# Reading the interface of a minibinder with a winged helix domain

The target is a winged helix-turn-helix DNA-binding domain protein from an unclassified Caudoviricetes virus, and the binder is a helical protein of 80 residues. Every structure here, and every verdict on whether binding rises, falls or holds, comes from computation rather than experiment.

Target sequence: MAKVNGDGGSCLTQRIRRYIIKVNRVVDIDELDAVFDDRRRAISVALGYVVTHRGVVRVGRGEYAPDGKYYSVESVSSKIRSALTIGKEVSSSELMSIAGIEKAALFFKITQLRKDGLKIFSMRDVESGETIYMRVKK

Starting binder: QSLKQQVIARMARTVDLLEQAFGPEAPFEDIDASPEGDLRDELVEAYDNVQVAWNSGDKEALIEALDEMIEVFERIIANQ

Computed backbone of the complex, before any changes:
Amino acid sequence: MAKVNGDGGSCLTQRIRRYIIKVNRVVDIDELDAVFDDRRRAISVALGYVVTHRGVVRVGRGEYAPDGKYYSVESVSSKIRSALTIGKEVSSSELMSIAGIEKAALFFKITQLRKDGLKIFSMRDVESGETIYMRVKK
Amino acid sequence: QSLKQQVIARMARTVDLLEQAFGPEAPFEDIDASPEGDLRDELVEAYDNVQVAWNSGDKEALIEALDEMIEVFERIIANQ
Repeated sequence: MAKVNGDGGSCLTQRIRRYIIKVNRVVDIDELDAVFDDRRRAISVALGYVVTHRGVVRVGRGEYAPDGKYYSVESVSSKIRSALTIGKEVSSSELMSIAGIEKAALFFKITQLRKDGLKIFSMRDVESGETIYMRVKK
Repeated sequence: QSLKQQVIARMARTVDLLEQAFGPEAPFEDIDASPEGDLRDELVEAYDNVQVAWNSGDKEALIEALDEMIEVFERIIANQ
């Protein structure tokens, strides 16, 4: 871990914190791995230092967001999973509202849930321009 | 089995086939991003027909469109 001199440090922890605050949305470790040249493990360790009372909170598995609030929130994944019941159409806007996340973050989260084995059908609704999601299998 | 249950069963089959055909990075959100291949244009057309049938609210038409898309997926997989 690189040592910083005085308050002007560019250590990985501080760079990750600044990035998350700057983009002002949910980010995940895959995005951070793409943005930073550092090894994924080093990014993961740095996130462990960032998430306490430094203006960033963990909002789900491998998911981080800026916060002006210092209390825990239910996992983004848990909120989305609970909204996806078999046979029920749920719009992208509704999921974004339920989970408190942006569209880009929703896309990454749905992808993660599919990789975890959740069977989710999706179709673009031409009239609204939204994606409609439906869990179709246990 | 109700028409709704038949639709859901076919949607579940489609999800499984999409994953089987294209792997873990399957283009669930944008069928136009499907890998180039012999049957890609047929798949895109079949997907568009499902979208039209879904928006129509006609579950029998949707079942037919889903069955046609499933057949295209099965041909894609058979050619691999």

The binder's first helix lays Ile8, Met11, Ala12, Thr14 and Val15 across a target patch that includes Phe121 and Val136, while its Asp16 and Glu19 pair with target lysines. The following loop and second helix reach target Phe107, Arg114 and Lys115. From the third helix, Tyr47, Val50, Gln51 and Trp54 surround target Met123.

Each variant is built on, and compared with, the best design so far, called the incumbent.

## 1. F28Y

F28Y is predicted to leave stability essentially unchanged. Like phenylalanine, the tyrosine in the second helix rests on target Arg114 and keeps a backbone hydrogen bond to Ser122. The added hydroxyl finds no partner on the target, and the incumbent stays.

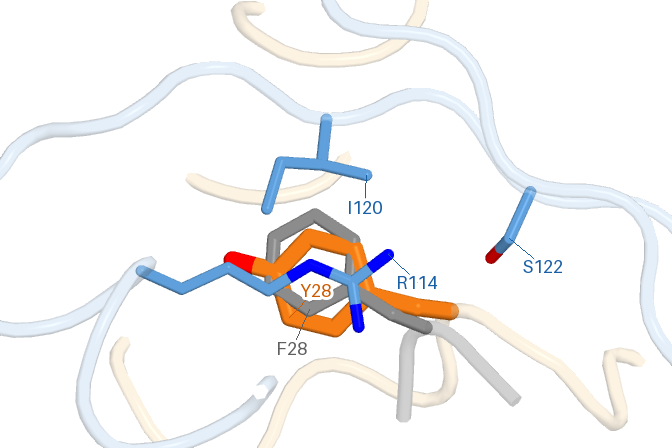
F28Y beside target Arg114, Ile120 and Ser122, with the old side chain gray, the new one orange and target residues blue. Only one of the repeated predictions is pictured each time, with dashes for its possible hydrogen bonds; only those that persist from model to model count as bonds in the text.

## 2. V15E

V15E is predicted to destabilize the complex severely. Glutamate keeps valine's contacts with target Lys119 and Phe121 and adds Ile120, but forms no salt bridge. The likely cost is an unpaired charge pressed against a nonpolar surface.

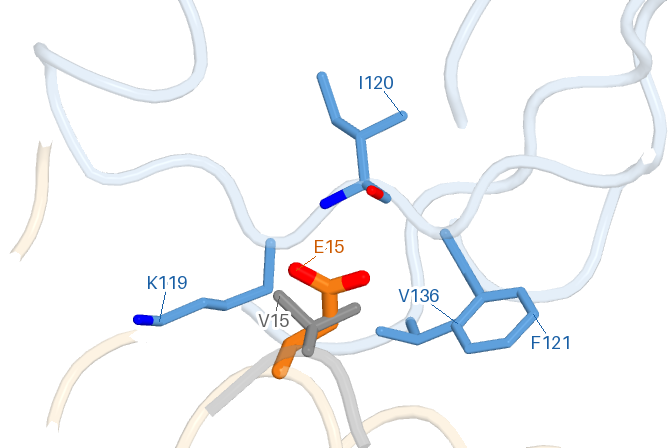
V15E with target Lys119, Ile120, Phe121 and Val136.

## 3. I8N

For I8N, the predicted effect is strongly negative. Isoleucine lies against target Gly87 and Val136. Asparagine gives up Gly87 and hydrogen-bonds to the Lys137 backbone, while binder Asp16 and Glu19 each lose a salt bridge. The hydrophobic side chain probably helps seat the whole first helix.

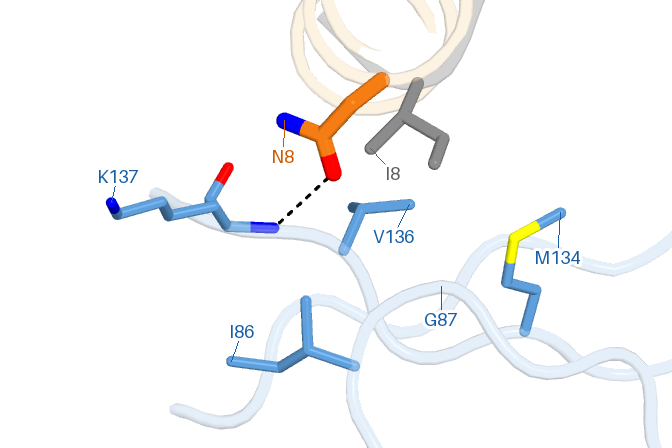
I8N with target Gly87, Met134, Val136 and Lys137.

## 4. E19Y

E19Y is predicted to destabilize the complex. The first helix trades a salt bridge to target Lys119 for a hydrogen bond to the Arg114 backbone, and binder Asp16 loses its link to Lys137. A neutral ring seems a poor substitute for an acid on this basic surface.

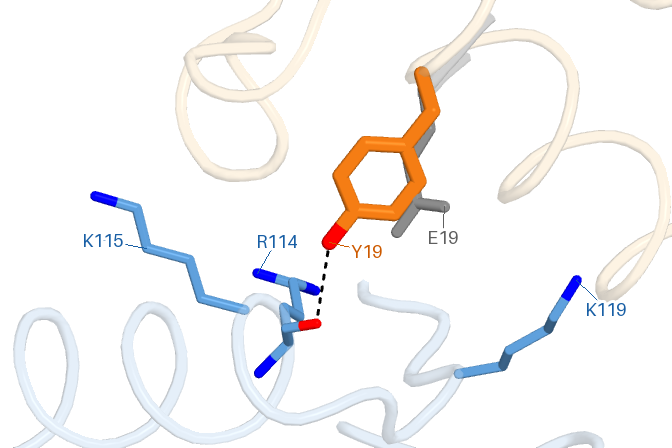
E19Y with target Arg114, Lys115 and Lys119.

## 5. V15I, E25Q, F28G, Y47M

Together, V15I, E25Q, F28G and Y47M have a large negative predicted effect. Binder Ile15 preserves valine's contacts, but the other new residues no longer hold target Lys115, Arg114, Ser122 or Met123. Binder Glu29 also loses its partners. The damage is widespread and cannot be assigned to one mutation.

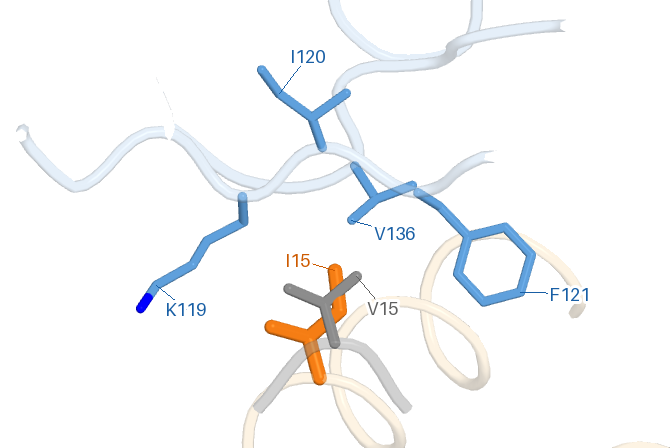
V15I with target Lys119, Ile120, Phe121 and Val136.

## 6. M11L, A12V, F28A, N55V

M11L, A12V, F28A and N55V are predicted to destabilize the complex greatly. The binder's placement becomes too uncertain to read new contacts. Its Met11 and Ala12 both sit against target Val136 in the incumbent, so branched replacements might fit badly, though the other mutations could also be responsible.

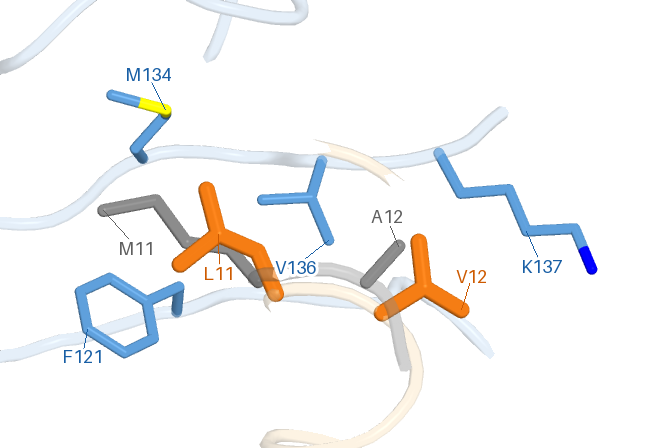
M11L and A12V with target Phe121, Met134, Val136 and Lys137.

## 7. D16T

The predicted effect of D16T is negative. Aspartate bridges target Lys119 and Lys137, whereas uncharged threonine makes no lasting contact. As with E19Y, the first helix appears to benefit from an acid facing these lysines.

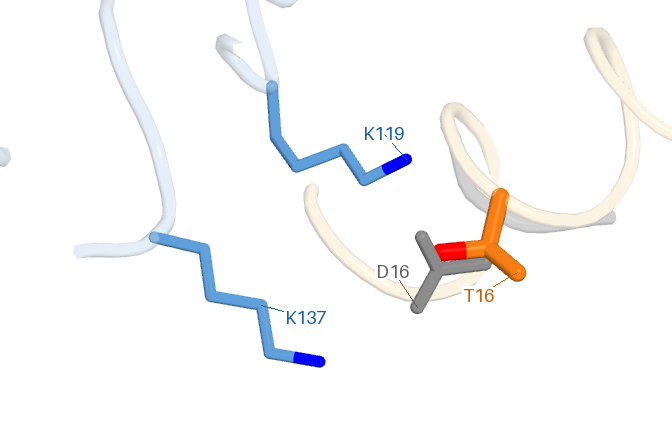
D16T with target Lys119 and Lys137.

## 8. Y47N

Y47N is predicted to be about neutral. The third helix loses the tyrosine's contact with target Met123, and asparagine supplies no replacement. That contact apparently contributes little in this design. The starting binder remains the incumbent.

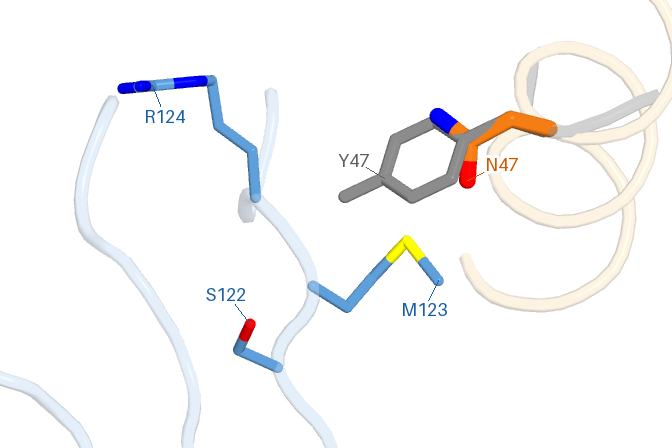
Y47N with target Ser122, Met123 and Arg124.

## 9. E25D, E29H, Y47F, N55Y

Combining E25D, E29H, Y47F and N55Y is predicted to destabilize the complex. Binder Asp25 still pairs with target Lys115, Phe47 still meets Met123, and Tyr55 stays peripheral. Binder His29 retains target Phe107 but loses Tyr133 and the Arg114 salt bridge, a plausible but untested explanation.

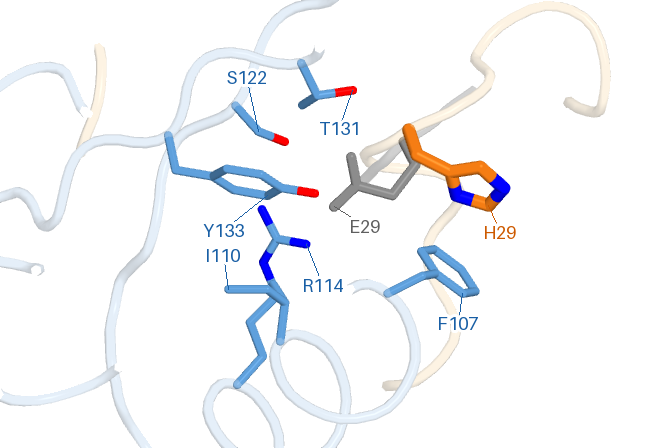
E29H with target Phe107, Arg114, Ser122 and Tyr133.

## 10. K4S, F28Q, Y47M, V50F

With K4S, F28Q, Y47M and V50F, the predicted effect is sharply negative. No reliable binding arrangement emerges. A phenyl ring might crowd the spot where binder Val50 meets target Met123, but that is only a guess.

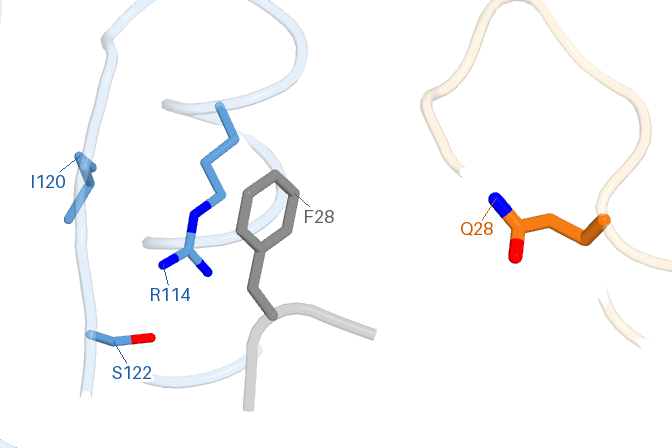
F28Q with target Arg114, Ile120 and Ser122, the variant overlaid on the earlier design's pose.

## 11. E25G

E25G is predicted to stabilize the complex and becomes the incumbent. The binder's loop gives up its salt bridge to target Lys115 and now only grazes that area, while binder Tyr47 gains a hydrogen bond to the target's Ser122 backbone. Glycine's flexibility may let the binder settle better, outweighing the lost charge pair.

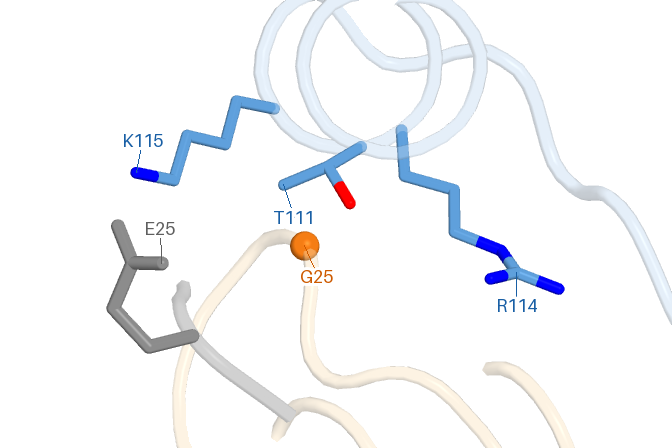
E25G with target Thr111, Arg114 and Lys115, the old binder overlaid on the new pose.

## 12. K4Q, G25Q, P27R, V50W

K4Q, G25Q, P27R and V50W are predicted to destabilize the complex markedly. The model cannot place the binder with confidence, so contacts offer no explanation. This variant again puts a large aromatic at binder position 50, although it also alters the loop near target Phe107 and Arg114.

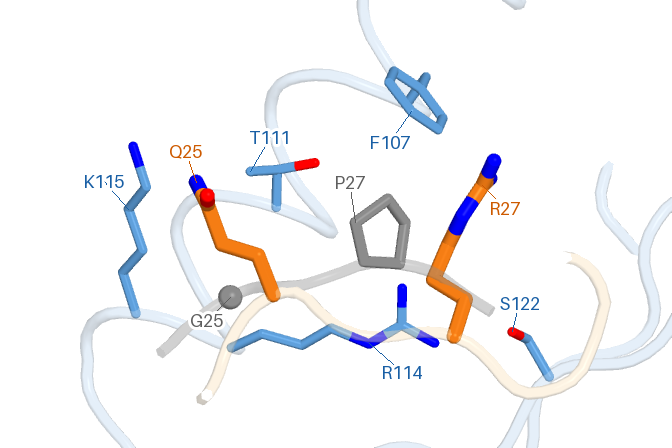
G25Q and P27R with target Phe107, Thr111, Arg114 and Lys115.

## 13. T14V

For T14V, the predicted effect is positive, and the mutation is carried forward. Threonine only brushes target Phe121 in the incumbent, whereas valine packs against it, now joined by binder Val50. Swapping a hydroxyl for a methyl keeps the shape and probably suits the aromatic ring better.

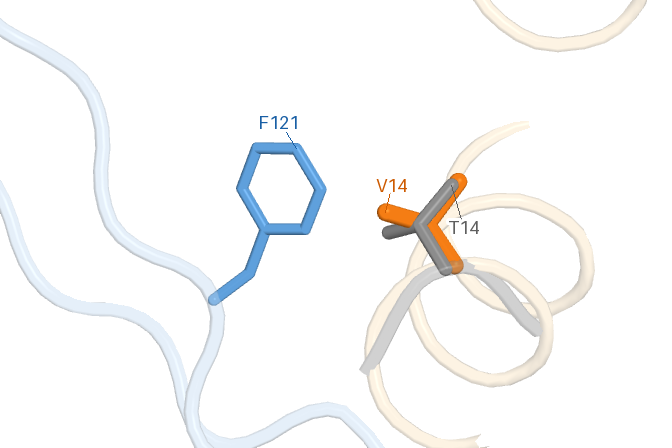
T14V with target Phe121.

## 14. V15L, P27E, Y47D, Q51R

V15L, P27E, Y47D and Q51R have a strongly negative predicted effect. Binder Leu15 keeps valine's contacts, and Glu27 trades target Phe107 for Thr111 and Arg114. In the third helix, Asp47 and Arg51 lose the hydrogen bonds to the target backbone at Ser122 and Arg124. Loosening this grip on the strand may contribute, as may bringing one arginine near another.

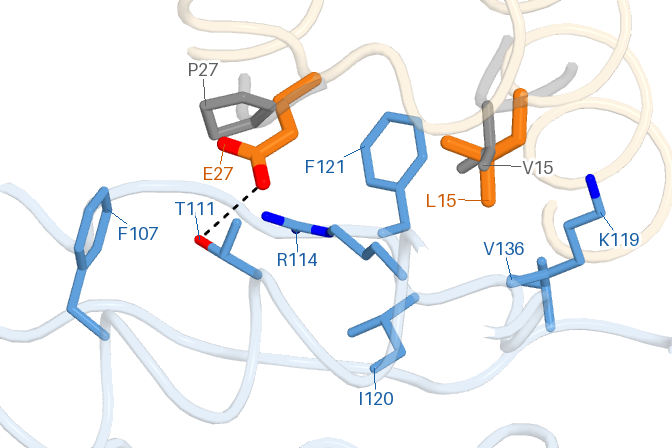
V15L and P27E with target Phe107, Thr111, Arg114, Lys119 and Phe121.

## 15. V14T, G25A, P27A, F28L

The combination V14T, G25A, P27A and F28L is predicted to make little difference. Binder Thr14 and Leu28 both contact target Phe121, Ala25 meets Lys115, and Ala27 lets go of Phe107. Since T14V helped alone, the other mutations may be offsetting its reversal. The incumbent keeps Val14 and Gly25.

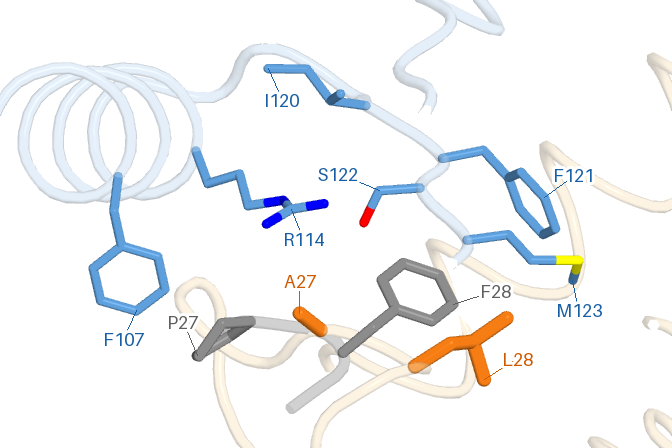
F28L and P27A with target Phe107, Arg114, Phe121 and Ser122.

## 16. P27G, F28R, Q51E, W54R

P27G, F28R, Q51E and W54R are predicted to stabilize the complex, and all enter the incumbent. Binder Glu51 keeps the hydrogen bond to the target's Arg124 backbone and adds a salt bridge to that residue. Binder Arg54 gives up tryptophan's contact with target Ile132 but forms salt bridges with Glu89 and Asp125, still lying against Met123.

Meanwhile, binder Gly27 and Arg28 largely disengage, and Tyr47 and Met69 reach target Phe121. Charge matching along the third helix is an attractive explanation, but no mutation is tested alone.

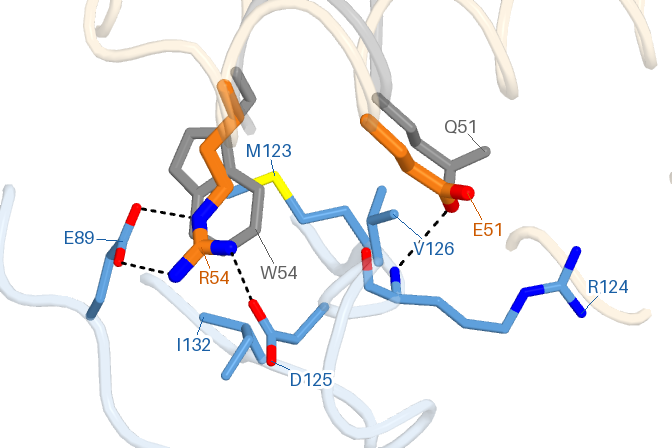
W54R and Q51E with target Glu89, Met123, Arg124, Asp125 and Ile132.

## 17. V52R

V52R leaves predicted stability about the same. Both side chains merely skim target Val126, so this third-helix position probably lies too far out to matter. The mutation is not kept.

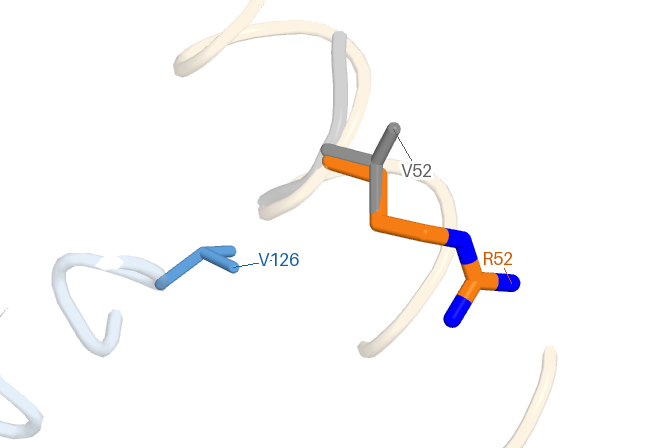
V52R with target Val126.

## What this target asks of a binder

The best design is variant 16, which carries T14V, E25G, P27G, F28R, Q51E and W54R. It is predicted to form a far more stable complex than the starting binder, and its interface is modelled with confidence.

Final binder: QSLKQQVIARMARVVDLLEQAFGPGAGREDIDASPEGDLRDELVEAYDNVEVARNSGDKEALIEALDEMIEVFERIIANQ

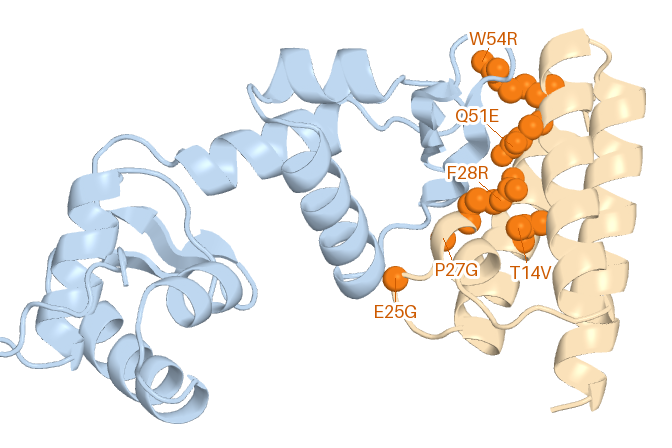
The final complex, with the target pale blue, the binder pale orange and side chains that differ from the start as orange spheres.

The predictions favor a nonpolar face over target Phe121 and Val136, built from binder Ile8, Met11, Ala12, Val14 and Val15. Beside it, they favor acids at binder positions 16 and 19 to meet target Lys119 and Lys137.

Along the target strand around Met123, the favored arrangement has binder Glu51 facing Arg124 and binder Arg54 facing Glu89 and Asp125, although the evidence for these comes from a combined variant. Binder Tyr47 also packs here, but was replaceable in the starting design. Glycine is preferred to glutamate at loop position 25, while positions 28 and 52 tolerate some variation.

The predictions argue against asparagine at binder position 8, glutamate at 15, and removing the acid at 16 or 19. Large aromatics at position 50 also deserve caution, though they appear only alongside other mutations.